Nanobody variants against the tail terminator

The target is the tail terminator, with this sequence: MSARHFIYGSMVEDSELLELVGELNPRIFAKKTMTSSKEIHPFIVYKLGNETLEVANEEWEASRQFFQIWVHDYHDSDTGDYETIDKVIERLRKIFYLKNSKEEGVWITNWVETSQDLNDDTLNTLFKYVRFQLIRRAQ

The starting nanobody, numbered sequentially along its chain, is: QVQLQESGGGLVQPGGSLRLSCAASGSISDYDLVGWYRQAPGKQREPVAISTRGGRTNYAEPVKGRFTISRDNAQNKVYLQMNSLKPEDTAVYYCWLRSDWDPGESWGQGTQVTVSS

This is the structural model for those sequences.
Amino acid sequence: MSARHFIYGSMVEDSELLELVGELNPRIFAKKTMTSSKEIHPFIVYKLGNETLEVANEEWEASRQFFQIWVHDYHDSDTGDYETIDKVIERLRKIFYLKNSKEEGVWITNWVETSQDLNDDTLNTLFKYVRFQLIRRAQ
Amino acid sequence: QVQLQESGGGLVQPGGSLRLSCAASGSISDYDLVGWYRQAPGKQREPVAISTRGGRTNYAEPVKGRFTISRDNAQNKVYLQMNSLKPEDTAVYYCWLRSDWDPGESWGQGTQVTVSS
Repeated sequence: MSARHFIYGSMVEDSELLELVGELNPRIFAKKTMTSSKEIHPFIVYKLGNETLEVANEEWEASRQFFQIWVHDYHDSDTGDYETIDKVIERLRKIFYLKNSKEEGVWITNWVETSQDLNDDTLNTLFKYVRFQLIRRAQ
Repeated sequence: QVQLQESGGGLVQPGGSLRLSCAASGSISDYDLVGWYRQAPGKQREPVAISTRGGRTNYAEPVKGRFTISRDNAQNKVYLQMNSLKPEDTAVYYCWLRSDWDPGESWGQGTQVTVSS
């Protein structure tokens, strides 16, 4: 199983996150969204970074890979501030707090950083991102 | 891409029950979400129920307690048990799968459910 399945799966299995981004059609995307639905606020985009060797010995290898999660929300609503975005980010930090998975070979996740308040003029959204790392058995 | 075929729709009286089935051409256990949507005449398609790969289920408020989603990973089928049906449940019901790849969705062709006296 891949790190991508681990990251997405961890998010959609969390009921509190789904309450924020859509319980029945969660707005969590690995690429840019093509949907024009405006009913669900906020939405999440995530992306994996380079996978690099962390440690190797004669029995196994472990890799390190950063992943970043952007949380967007429309800024023209009554809740068009960063409060909802911060709730989503706080939930993401709990989901990936020292998380492991034997099934996906993930040994641990660590929080790395949370961004300042940002704007996306192309999407007309407010956003922040949070960055994590994961360490997993490479094979 | 997995192909989906729904069955089990039909005409039923209020208070009756139906069980919808969705047959997939490939493994459904590889998908992060499976579910059902419906579209009533003149309305937008709306989600009804989902099941995650980990077994969590969520339901739209109007159907909670009356509808049950289930899956059979060995036979690659998804089911929707619909009990205590009401005229408001009249719609075309669509089977749906979603993976962690592109924000693409796989849809079935739909099956008509009509609840009428």

All structures and binding effects described here come from computed models of the complex, not from measurements.

The first variant changes glycine 54 to lysine in CDR2, where the glycine backbone hydrogen-bonds to target Glu13. Predicted affinity rises relative to the starting design. Lys54 keeps that bond and packs against Glu13, and a positive charge beside this acidic residue probably helps. Although binder Arg53 and Asp100 lose contacts with target His5, the variant becomes the template, the best design so far and the basis for further changes.

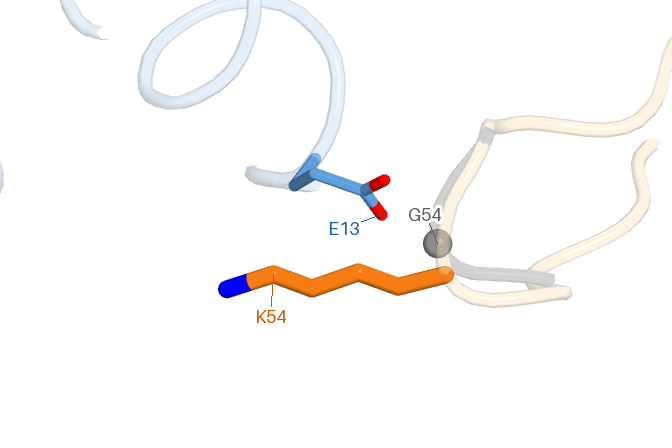
Glycine 54 to lysine beside target Glu13, with the old side chain in gray, the new one in orange and target residues in blue. The close-ups each come from a single predicted structure, whose polar contacts are dashed; the text counts only contacts that most of the models share.

The next change takes lysine 54 to tyrosine, at the same contact with target Glu13. According to the structural model, this decreases binding. Tyr54 packs against target Gly9 and Glu13 and hydrogen-bonds to Glu104, but these contacts apparently do not make up for the lost backbone bond and positive charge. Lys54 stays.

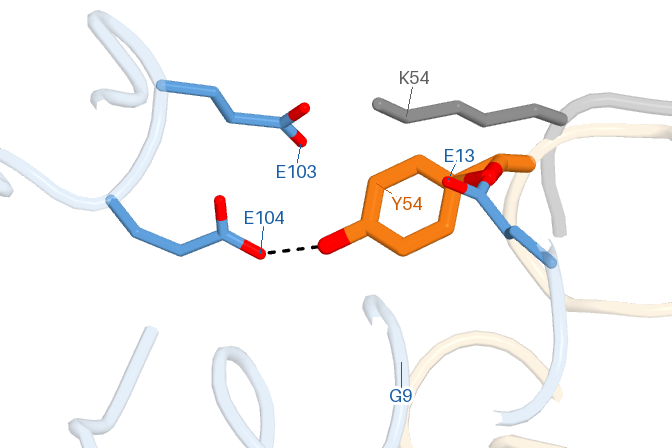
Lysine 54 to tyrosine, with target Gly9, Glu13, Glu103 and Glu104.

Tyrosine 59 to phenylalanine removes a hydroxyl from a CDR2 residue that only grazes target Leu24. Under this change, predicted affinity holds steady. Phe59 is equally peripheral, so the hydroxyl seems to contribute little, and the template is kept.

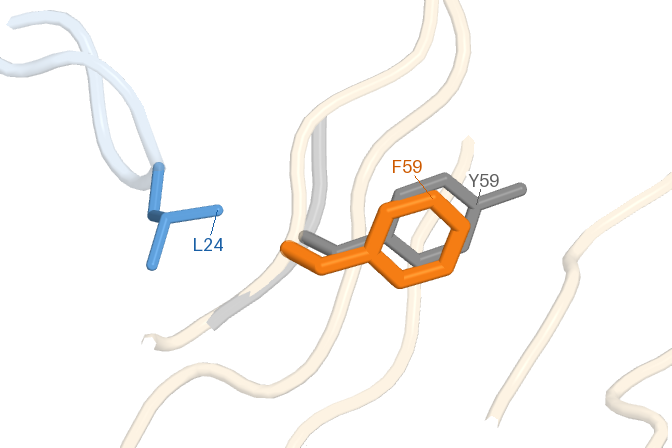
Tyrosine 59 to phenylalanine, with target Leu24.

Aspartate 30 to proline alters a CDR1 residue in marginal contact with target His5. The variant shows unchanged binding in the model and is set aside. Pro30 remains at the fringe, and a restored hydrogen bond from binder Arg53 to His5 brings no evident benefit.

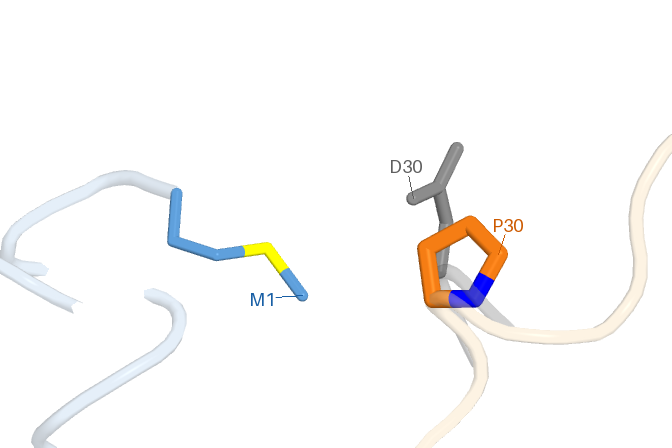
Aspartate 30 to proline, with target Met1.

Also in CDR1, aspartate 32 to isoleucine replaces a residue lying against target Tyr8. Predicted affinity stays level. Ile32 spreads over His5, Tyr8 and Gly9 on the target helix, but the broader contact gives no advantage, and Asp32 is retained.

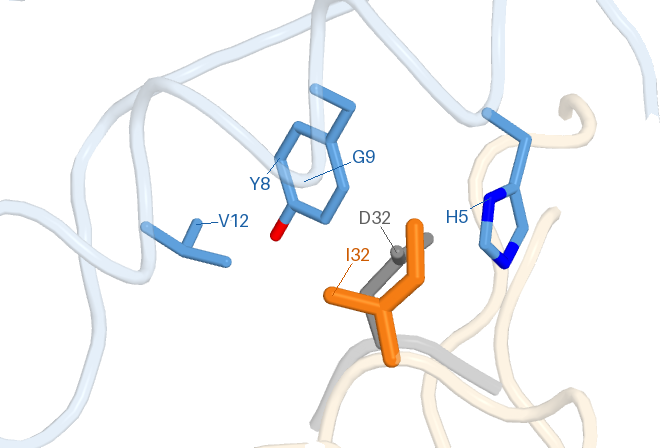
Aspartate 32 to isoleucine, with target His5, Tyr8, Gly9 and Val12.

Arginine 56 to lysine changes a CDR2 residue that hydrogen-bonds to the backbone of target Val12 and Glu13 and packs against Glu13 and Ser15. The model indicates that binding is unaffected. Lys56 keeps the packing and trades the backbone bonds for one to Ser15, suggesting that either long, positive hydrogen-bond donor can serve. The template keeps arginine.

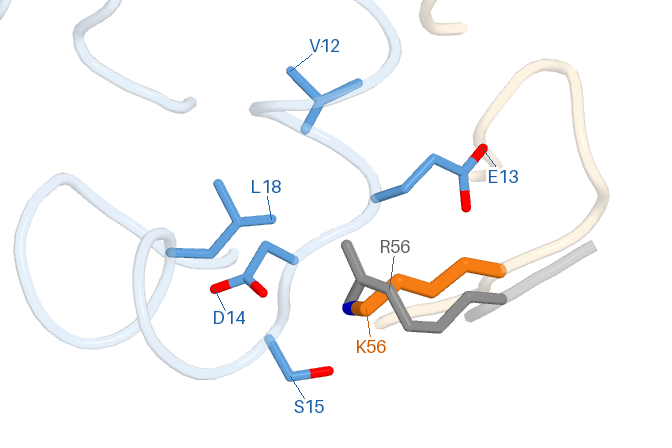
Arginine 56 to lysine, with target residues Val12 through Ser15 and Leu18.

In CDR3, aspartate 100 to proline replaces a residue resting on target Arg4 and Tyr8. Predicted affinity goes up. Pro100 also packs against target His5, while binder Arg98 loses its hydrogen bonds to target Tyr8 and the Ile28 backbone. An uncharged ring probably suits this partly aromatic helix face better than a carboxylate, which is costly to shield from water. This variant becomes the template.

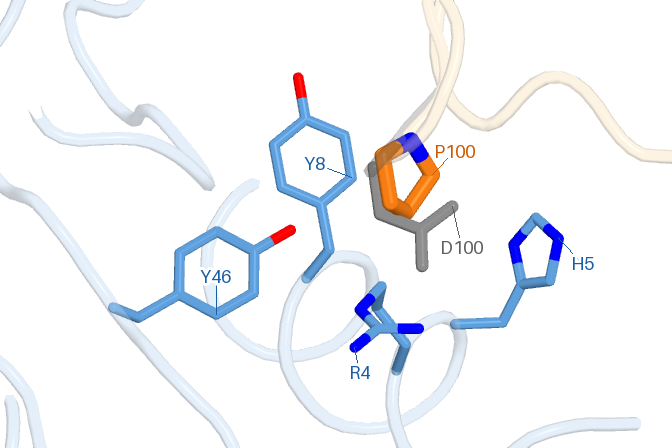
Aspartate 100 to proline, with target Arg4, His5, Tyr8 and Tyr46.

Threonine 52 to arginine lengthens a CDR2 residue that hydrogen-bonds to and packs against target Glu13. The variant shows reduced binding in the model. Arg52 reaches target Ser15, Leu18 and the backbone of Val12 and Glu13, but binder Arg56 loses its packing on Glu13 and binder Asn58 its bond to the target Glu23 backbone. The larger residue may crowd a site that Arg56 already serves, and Thr52 stays.

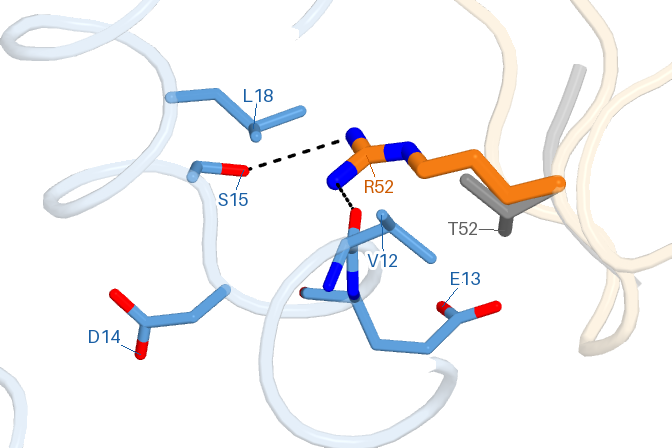
Threonine 52 to arginine, with target residues Val12 through Ser15 and Leu18.

Tryptophan 101 to phenylalanine shrinks a CDR3 ring that lies against target Ser2, Arg4 and His5. Predicted affinity remains level with the template, which is kept. Phe101 gives up only the Ser2 contact, so the full bulk of tryptophan seems unnecessary.

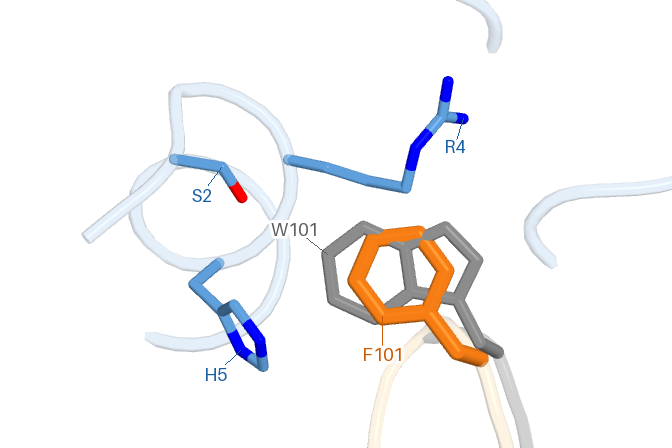
Tryptophan 101 to phenylalanine, with target Ser2, Arg4 and His5.

Arginine 53 to leucine replaces a CDR2 residue that touches target Met1 and forms a salt bridge with Glu104. In the model, this leaves binding unaffected. Leu53 loses both contacts and hydrogen-bonds to target Glu13 through its own backbone, so the salt bridge appears dispensable. Arg53 remains in the template.

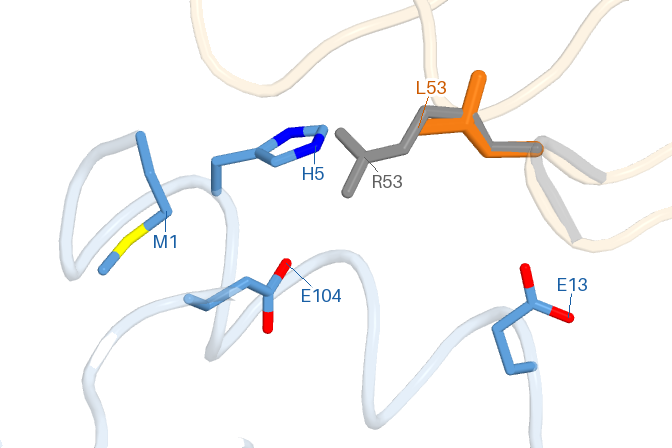
Arginine 53 to leucine, with target Met1, His5, Glu13 and Glu104.

Tyrosine 59 to leucine removes the aromatic ring at the edge of target Leu24. Computed affinity holds steady, and the change is not adopted. Like phenylalanine, leucine only brushes Leu24, consistent with a position that matters little to the interface.

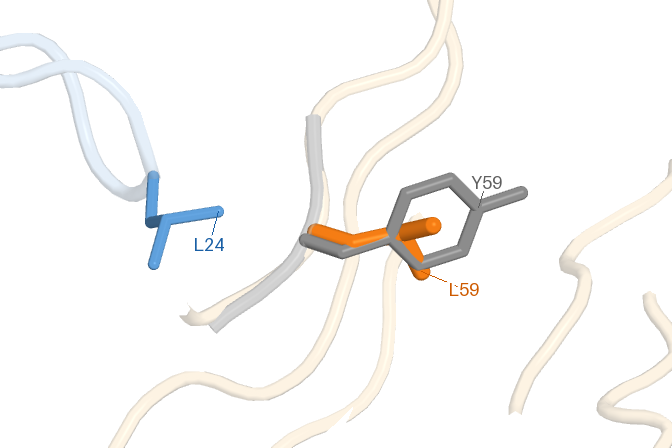
Tyrosine 59 to leucine, with target Leu24.

Arginine 98 to asparagine shortens a CDR3 residue that hydrogen-bonds to Asn25 and the Pro26 backbone in a target loop. The variant shows weaker predicted binding. Asn98 bonds to target Tyr8 instead and is probably too short to reach the loop, while binder Arg56 also loses its packing on target Glu13. Arg98 is retained.

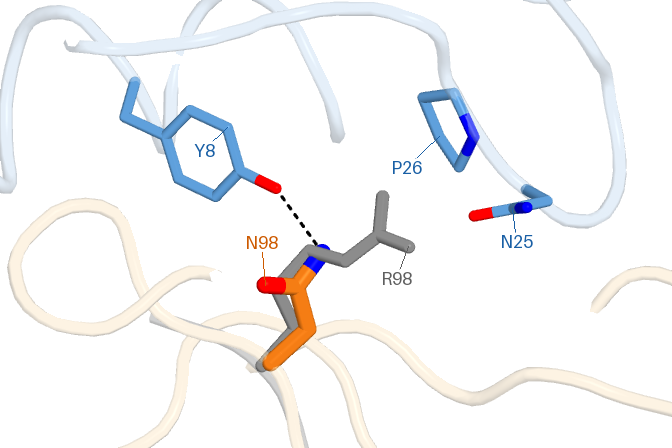
Arginine 98 to asparagine, with target Tyr8, Asn25 and Pro26.

Aspartate 30 to tyrosine puts a large ring at the CDR1 position that skims target His5. Predicted affinity stays level. The Tyr30 backbone hydrogen-bonds to His5, and binder Arg53 gains a salt bridge with target Glu103. The contacts do not explain why these additions bring no gain, and the template stands.

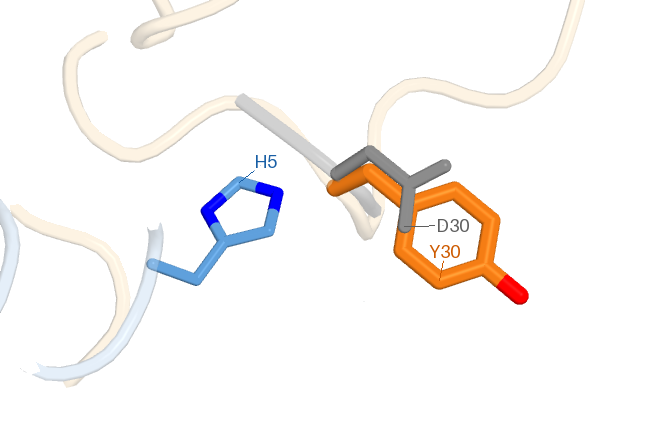
Aspartate 30 to tyrosine, with target His5.

Tryptophan 96 to phenylalanine changes a CDR3 residue in light contact with target Leu24 and Asn25. According to the structural model, binding is unaffected. Phe96 has no consistent contact with the target, suggesting that the original contact adds little. The template keeps Trp96.

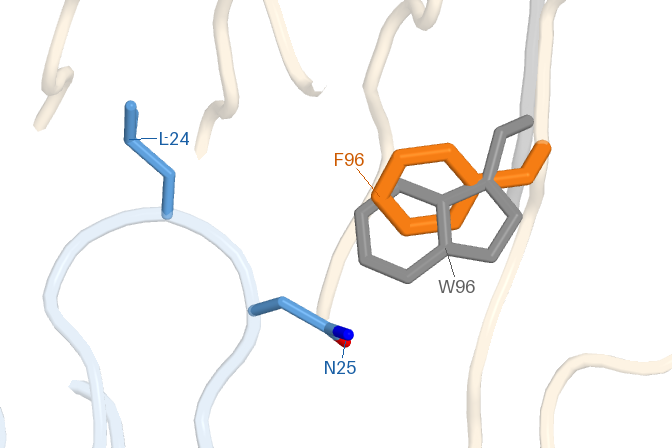
Tryptophan 96 to phenylalanine, with target Leu24 and Asn25.

Arginine 56 to tryptophan replaces the CDR2 side chain that bonds to the backbone of target Val12 and Glu13. Under this change, predicted affinity goes down. Trp56 packs against target Ser15 and Leu18, and other binder residues gain packing too, but position 56 no longer forms hydrogen bonds. Since lysine is tolerated, the likely cause is the loss of a flexible, positive donor near Glu13. Arg56 stays.

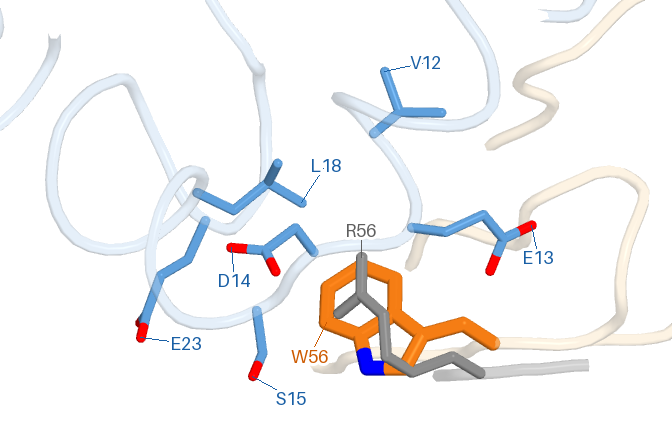
Arginine 56 to tryptophan, with target residues Val12 through Ser15, Leu18 and Glu23.

Proline 100 to tryptophan enlarges the CDR3 residue lying on target Arg4, His5 and Tyr8. The variant shows unchanged binding in the model. Trp100 covers the same residues, while neighboring Trp101 loses contact with target Arg4. The site seems to accept an uncharged ring of either size, and Pro100 is kept.

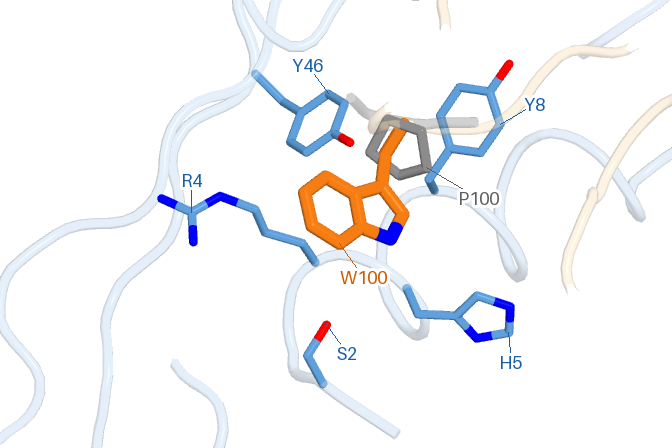
Proline 100 to tryptophan, with target Ser2, Arg4, His5, Tyr8 and Tyr46.

Tryptophan 101 to glutamate places an acid where the CDR3 ring meets target Ser2, Arg4 and His5. Predicted affinity rises. Glu101 forms a salt bridge with Arg4, hydrogen-bonds to Ser2 and still packs against His5, and the backbone of binder Arg53 gains a bond to target Glu13. Glutamate probably complements this polar, positive patch in a way neither aromatic residue can. The change is adopted.

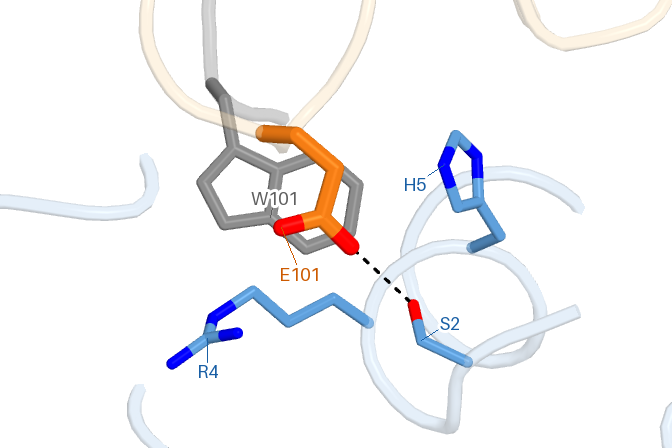
Tryptophan 101 to glutamate, with target Ser2, Arg4 and His5.

The best design combines glycine 54 to lysine, aspartate 100 to proline and tryptophan 101 to glutamate. Its predicted binding is far better than that of the starting nanobody, although the modelled interface is only moderately confident.

Its sequence is: QVQLQESGGGLVQPGGSLRLSCAASGSISDYDLVGWYRQAPGKQREPVAISTRKGRTNYAEPVKGRFTISRDNAQNKVYLQMNSLKPEDTAVYYCWLRSPEDPGESWGQGTQVTVSS

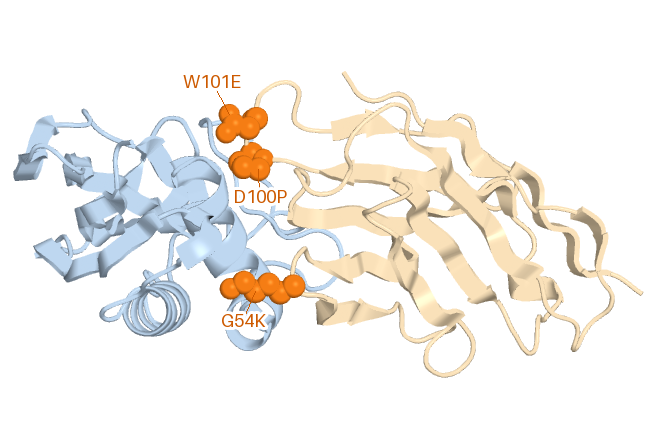
The final complex, with the target in pale blue, the binder in pale orange and side chains that differ from the start as orange spheres.

The predictions favor a binder that meets target Glu13 and its neighbors with polar CDR2 residues: a compact threonine at 52, lysine at 54, and arginine or lysine at 56. In CDR3 they favor a long donor, arginine, at 98 to reach target Asn25 and Pro26, an uncharged ring at 100 against Arg4, His5 and Tyr8, and glutamate at 101 to pair with Arg4. Binder Leu33 supplies nonpolar packing on target Val12 and Pro26, as do Pro47 and Ile50 on Leu24, though no variant tests these positions. The substitutions tried at binder positions 30, 32, 53, 59 and 96 make little difference. The models argue against tyrosine at 54, tryptophan at 56, a long side chain like arginine at 52 and a short one like asparagine at 98, all of which make new contacts at the expense of existing hydrogen bonds.